# Mutational analysis of a nanobody designed against an actinomycete crystallin

Target, a crystallin from Actinomycetes (possibly a single domain): MTGRRAATTLWRPTGPTELALVRELDWRAWPPRLPEQPIFYPVLNEDYAVRIARDWNVKHDGAGYVTRFDVDTEFLSRYPVRQAGGRTILELWVPAEELDEFNAHIVGEIQVVHEFP

Starting nanobody: QLQLVETGGGLVKPGGSLRLSCVVSGFTVSSHIMAWVRQAPGKELEWVSTIFREFGARYYEDSVRGRFTISTDNAKNTLYLQMSSLKPEDTAVYYCARQESMYPFFDENYDPWGQGTQVTVSS

Co-folded model of the target and the binder:
Amino acid sequence: MTGRRAATTLWRPTGPTELALVRELDWRAWPPRLPEQPIFYPVLNEDYAVRIARDWNVKHDGAGYVTRFDVDTEFLSRYPVRQAGGRTILELWVPAEELDEFNAHIVGEIQVVHEFP
Amino acid sequence: QLQLVETGGGLVKPGGSLRLSCVVSGFTVSSHIMAWVRQAPGKELEWVSTIFREFGARYYEDSVRGRFTISTDNAKNTLYLQMSSLKPEDTAVYYCARQESMYPFFDENYDPWGQGTQVTVSS
Repeated sequence: MTGRRAATTLWRPTGPTELALVRELDWRAWPPRLPEQPIFYPVLNEDYAVRIARDWNVKHDGAGYVTRFDVDTEFLSRYPVRQAGGRTILELWVPAEELDEFNAHIVGEIQVVHEFP
Repeated sequence: QLQLVETGGGLVKPGGSLRLSCVVSGFTVSSHIMAWVRQAPGKELEWVSTIFREFGARYYEDSVRGRFTISTDNAKNTLYLQMSSLKPEDTAVYYCARQESMYPFFDENYDPWGQGTQVTVSS
């Protein structure tokens, strides 16, 4: 049995504005949520993130990006995986007040893995 | 049995206001993601607004932000959309729906749906 911490890969589709804020945070953290938008909701399906970035973010934000990041698996156990949409769509719902703690359990850097002009 | 019943649509002049209501039975609005979605004639369904009362979250499509307000009355298990500064572009059938994903962009992310209420904004 390894003594190393297990990590779970998560994805987040996003636009240029949020991505710029992630860059300002040295690719190590997600920015705070807006006061009336208090949920951070990454997904566990890369294909779902791609669909959102390609089909929605491009149209509404001018570009779409899929980011990938790893989080300590033990920490994530506090968040039930939500299966949504009548399909196997897997996402987590992180309250904004917990986002600072969530960011502290990101392993490595947040990476851009798909870009849609 | 799950039911969502929309009311409050009608004909209104540009600049006017309407309040849509959605009475829900069979589940609790405060513990689910709830949405208003609209369909203009000949157009695709368009997400308008989302509320997730349990998390205090409210989200709006850019074109309605500042003009529309989503809210609930949990005692009456009712969802509302207060619409003001209405424009002809807001003409559509408005549906309330339970939203299954935080991402509101695809039709399969909603179940169940109401039957809709017509809003017409015309001079």

The target site combined a helical face (Y48, R51, I52, D55, W56), strand residues (P13, E91, W93) and loops (including E36 to I39, Y41 and A84). The nanobody's CDR1 and CDR2 lay near target I39 and W93, while CDR3 extended across the helical face. Numbering is sequential along each chain and follows no antibody scheme. All structures and binding outcomes were computed, with no experimental measurements behind them.

## S101G

Binder S101, in CDR3, hydrogen-bonded to target Y48 and E91. Due to S101G, the predicted interaction was severely undermined, and the starting design remained the current lead. No reliable binding arrangement emerged. Losing the hydroxyl and loosening the backbone may both have been costly in this sequence context.

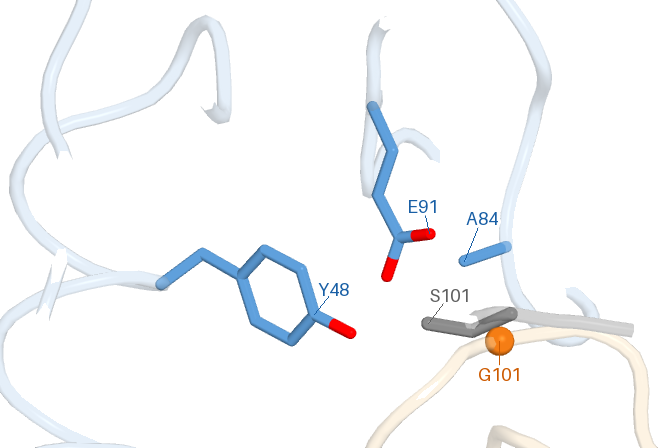
S101G near target Y48, A84 and E91, with the old side chain gray, the new one orange and target residues blue. Throughout, dashed lines are the polar contacts of just the one model drawn; some don't hold up in repeat predictions, and the text doesn't count them.

## Y103M

Binder Y103 lay among target P13, Y41, V43, Y48 and I52 and hydrogen-bonded to the Y41 backbone. The Y103M variant was expected to bind far more weakly than the current lead. Its placement was uncertain, but methionine probably replaced neither the broad ring nor its anchoring hydroxyl.

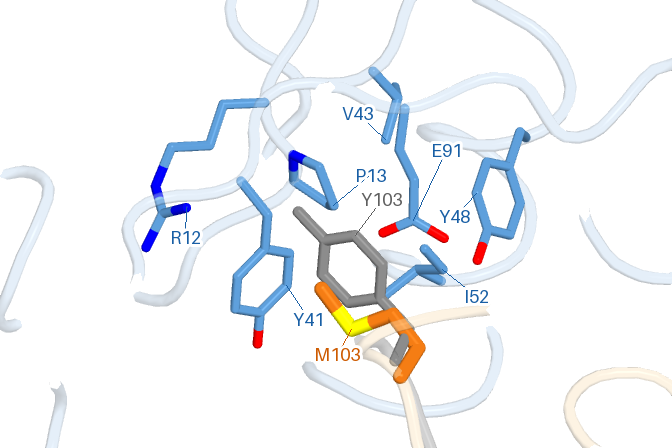
Y103M with target P13, Y41, V43, Y48 and I52.

## S101D

S101D put a carboxylate where the binder's serine had bonded to target Y48 and E91. Judged against the current lead, this variant's modelled hold was much looser. Its contacts could not be assigned, although repulsion from target E91 was a plausible cause.

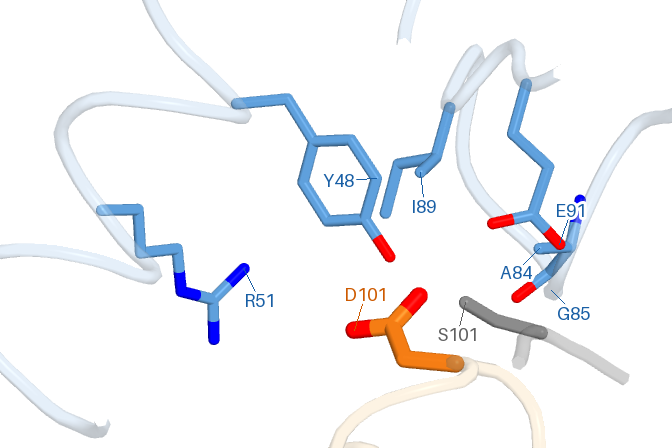
S101D with target Y48, R51, A84 and E91.

## M102T

Binder M102 rested against target I39, Y41 and W93, and its backbone hydrogen-bonded to E91. M102T sharply lowered predicted affinity. No dependable pose was obtained; short, polar threonine probably could not fill this hydrophobic recess.

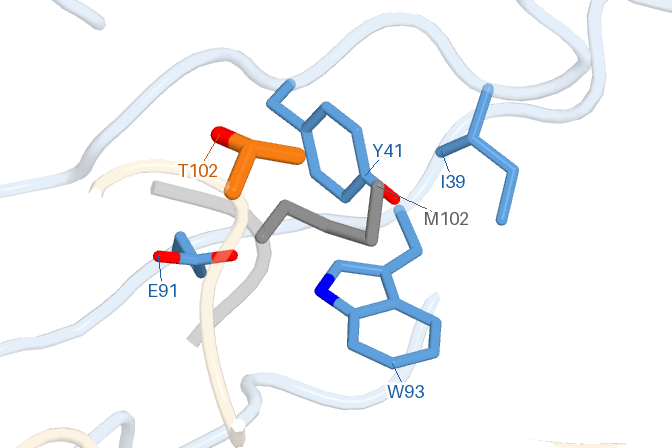
M102T with target I39, Y41, E91 and W93.

## Y59T and E108Q

Binder Y59, in CDR2, touched target Q37, while E108, in CDR3, formed a salt bridge with target R51. With Y59T and E108Q together, the predicted interaction was greatly weakened. The complex was poorly defined, and the loss of the ring could not be separated from that of the charge.

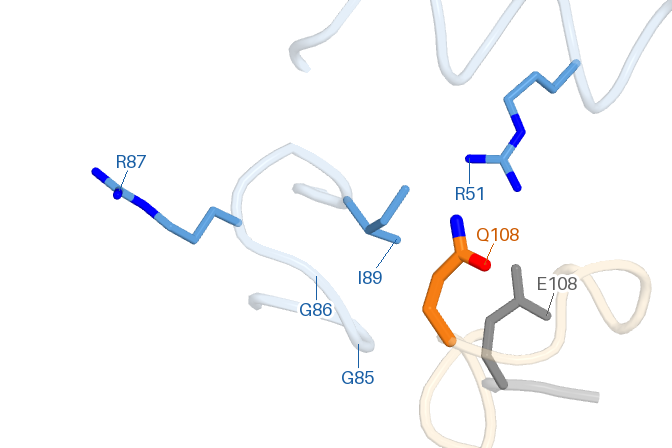
E108Q with target R51, G86 and I89.

## S31D and F106L

Binder S31, in CDR1, had no consistent target contact, whereas F106 lay against target Y48, R51 and I52. The S31D/F106L variant was predicted to bind much more weakly than the current lead. It adopted no reliable pose. Reduced coverage of the helical face was a possible cause, but so was the added charge.

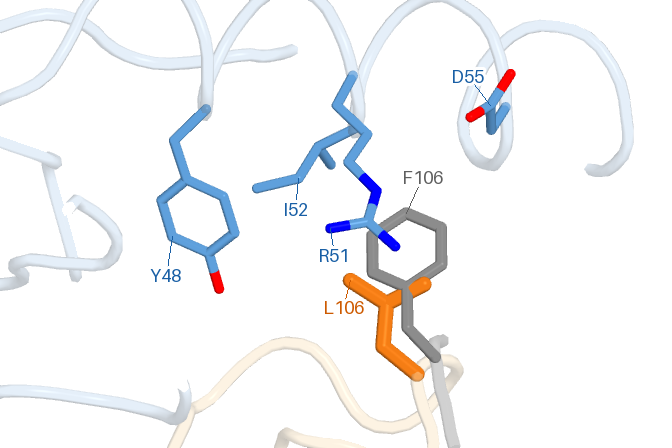
F106L with target Y48, R51, I52 and D55.

## E100L and S101G

Binder E100 touched target A84, and neighbouring S101 bonded to target Y48 and E91. Relative to the current lead, the E100L/S101G variant's computed hold was firmer, and both mutations were carried forward.

L100 still met target A84, while G101 only grazed A84, E91 and W93. Binder Y103 gained contact with target E91, and binder F106 and N109 lost theirs with Y48. Since S101G alone had fared badly, E100L made the difference in the glycine background. Leucine may have suited the nonpolar A84 better and removed a negative charge near E91, making the serine's bonds dispensable. E100L was not tested alone.

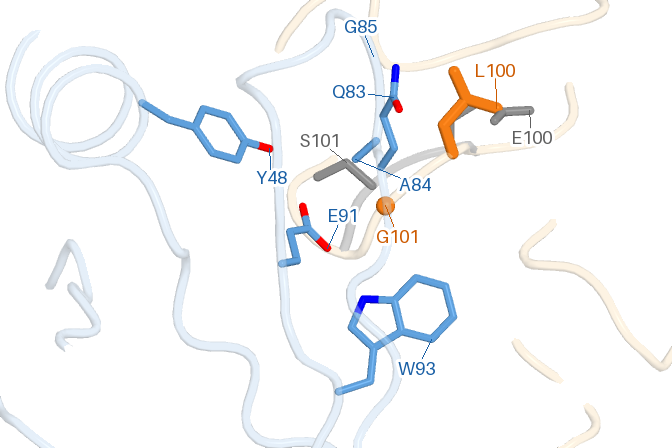
E100L and S101G with target Y48, A84, E91 and W93.

## F105A

Binder F105 pressed against target I52 and W56. F105A raised predicted affinity substantially, and this variant became the current lead.

A105 kept only the W56 contact. Binder P104 now also reached target W56, and binder F106 and N109 recovered their contacts with Y48, although Y103 lost its own. The bulky ring had probably kept the surrounding loop from settling against the helical face.

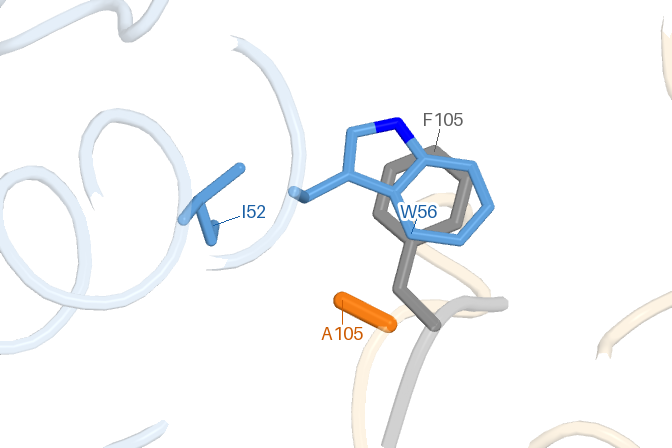
F105A with target I52 and W56.

## I33V and F52Y

Binder I33, in CDR1, touched target W93, and F52, in CDR2, touched both I39 and W93. Due to I33V and F52Y, the modelled interaction was badly undermined. The new contacts were unresolved. Either trimming a methyl group or bringing a hydroxyl into this nonpolar patch could have been responsible.

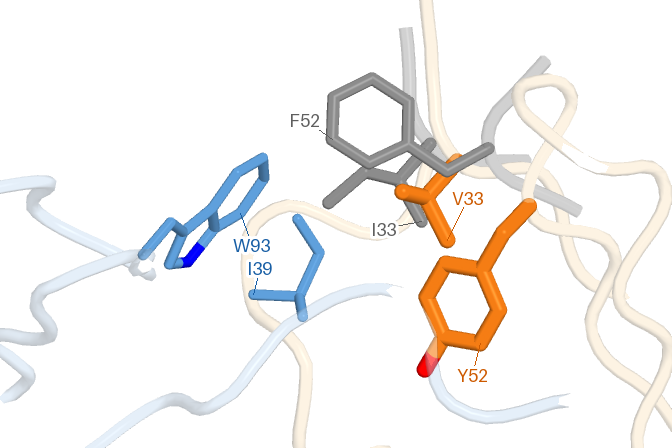
I33V and F52Y with target I39 and W93.

## M102H and A105I

Binder M102 sat among target I39, Y41 and W93, and A105 met target W56. The M102H/A105I variant was expected to show far weaker binding than the current lead. It could not be placed with confidence. Polar histidine may have fitted the recess poorly, or isoleucine may have restored crowding at position 105.

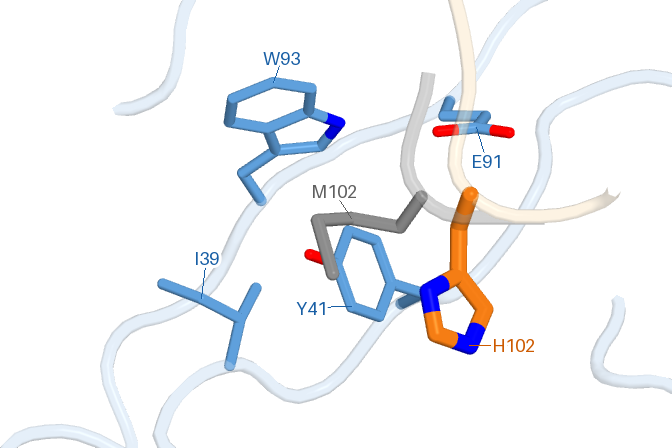
M102H with target I39, Y41, E91 and W93.

## R58Q

Binder R58, in CDR2, shared a backbone-to-backbone hydrogen bond with target E36. The R58Q variant's predicted hold was neither firmer nor looser than that of the current lead, which was retained. Q58 only brushed E36, while binder E108 gained a hydrogen bond to the target G86 backbone and contact with I89. The arginine side chain itself apparently contributed little.

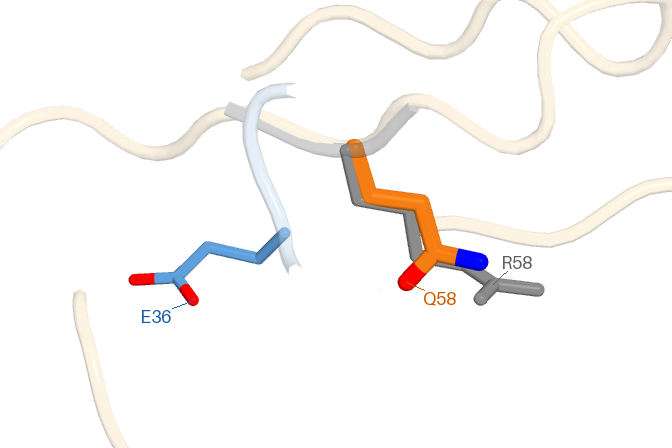
R58Q with target E36.

## L100I

Binder L100 leaned on target A84. L100I lowered computed affinity by a wide margin. No trustworthy pose was available to explain this, but branching next to the backbone may have distorted CDR3 despite the unchanged side-chain size.

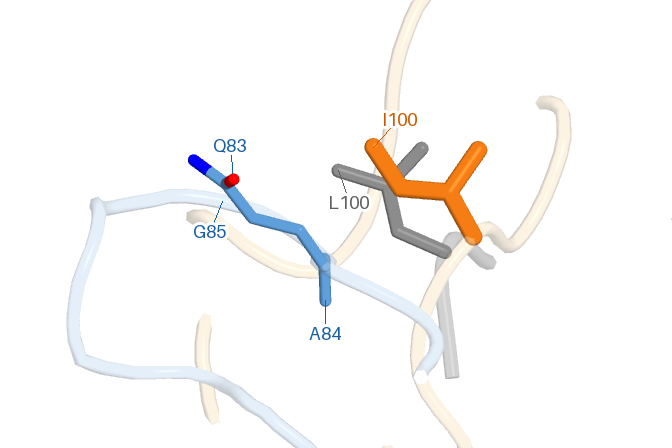
L100I with target Q83, A84 and G85.

## F106L and N109G

In the current lead, F106 covered target Y48, R51, I52 and D55, and N109 hydrogen-bonded to target Y48 and the A84 backbone. With F106L and N109G, the predicted interaction was strongly undermined. L106 reached only R51, and G109 made no lasting contact. Both losses plausibly mattered, though neither mutation was tested alone.

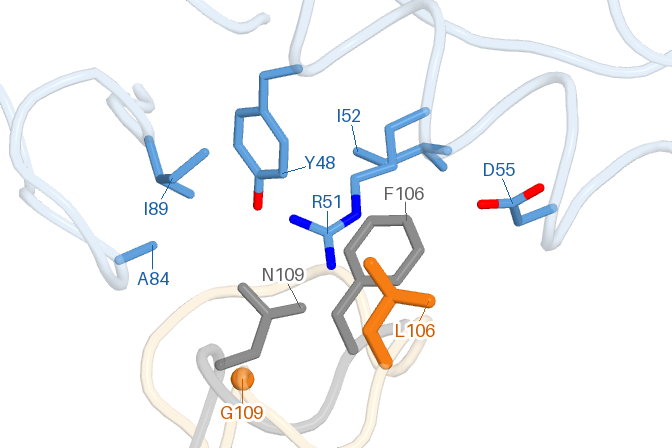
F106L and N109G with target Y48, R51, I52, D55 and A84.

## I33P

Binder I33 lay against target W93. The I33P variant was predicted to bind more strongly than the current lead and replaced it. P33 preserved the W93 contact, and binder F55 regained a contact with target P95 seen in the starting design. Proline may have stiffened CDR1 in a shape that also supported neighbouring CDR2.

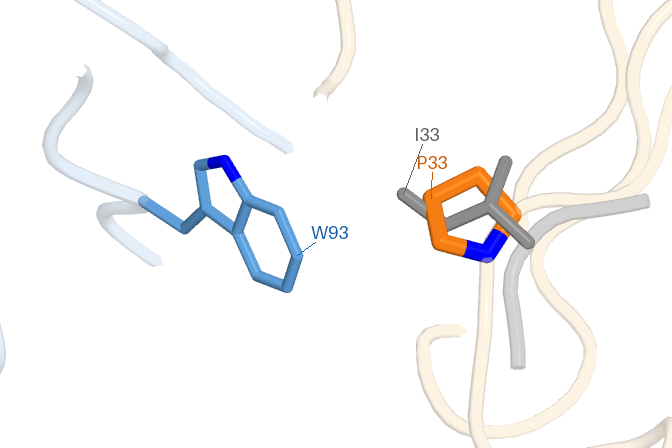
I33P with target W93.

## G56E

Binder G56, in CDR2, made only glancing contact with target E36 and P38. Judged against the current lead, the G56E variant's modelled hold was about the same, and the mutation was not kept. E56 remained equally peripheral, while binder E108 picked up target I89. The new side chain probably faced solvent.

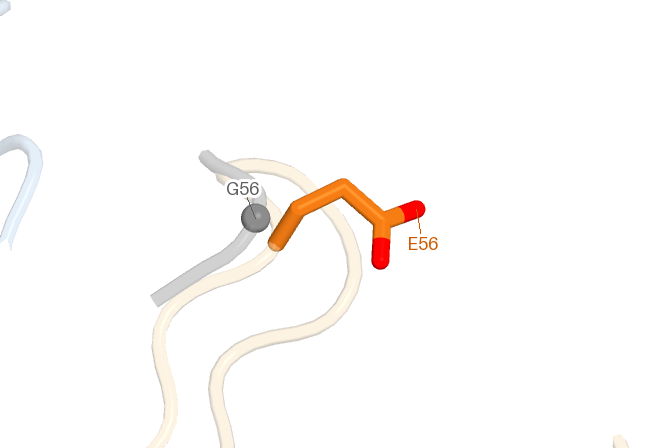
G56E, with no target residue close enough to be drawn.

## A105M

Binder A105 touched target W56. A105M lowered predicted affinity and was not adopted. M105 reached both I52 and W56, as phenylalanine had, but binder F106 lost contact with target D55. Bulk here again seemed to come at the expense of neighbouring residues.

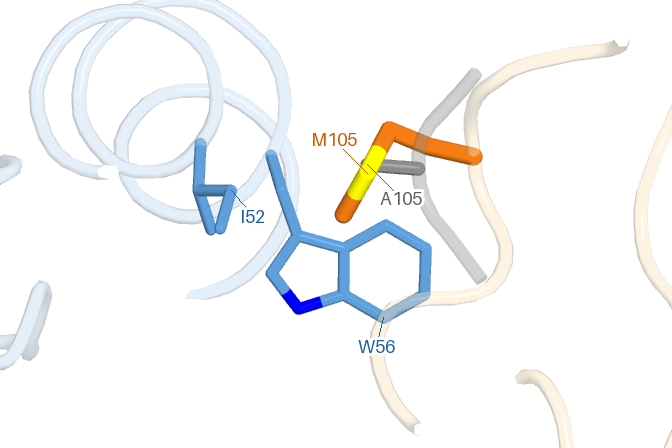
A105M with target I52 and W56.

## Final design and target preferences

The best design carried I33P, E100L, S101G and F105A, and was predicted to bind far better than the starting nanobody, with a confidently modelled interface.

Final nanobody: QLQLVETGGGLVKPGGSLRLSCVVSGFTVSSHPMAWVRQAPGKELEWVSTIFREFGARYYEDSVRGRFTISTDNAKNTLYLQMSSLKPEDTAVYYCARQLGMYPAFDENYDPWGQGTQVTVSS

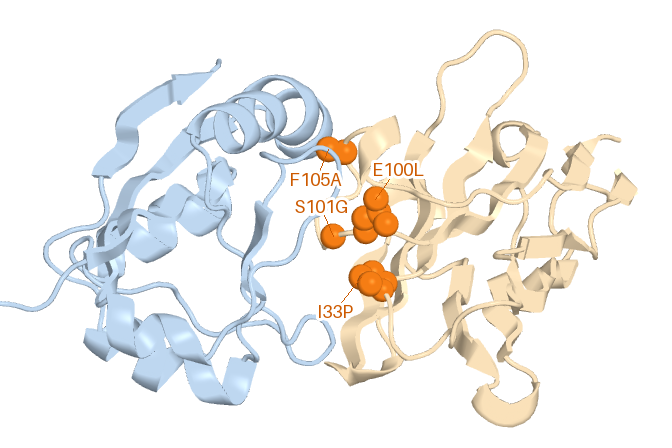
The final complex, with the target pale blue, the binder pale orange and side chains that differ from the start as orange spheres.

The predictions favored a largely hydrophobic interface centred on CDR3. Binder M102 supplied a long nonpolar chain for target I39, Y41 and W93, and binder Y103 supplied a ring and a hydrogen bond to the target Y41 backbone. Leucine was preferred at binder position 100, paired with G101. A small residue suited position 105 beside target W56, and proline suited position 33 beside target W93.

Paired mutations gave less direct support for keeping the binder's aromatic F52, Y59 and F106, acidic E108 opposite target R51, and hydrogen-bonding N109 beside target Y48. Binder positions 56 and 58 tolerated the mutations tried.

The predictions disfavored isoleucine at position 100, glycine or aspartate at 101 while E100 remained, shorter polar residues at 102, loss of the tyrosine at 103, and bulk at 105, even where the larger side chain touched more of the target.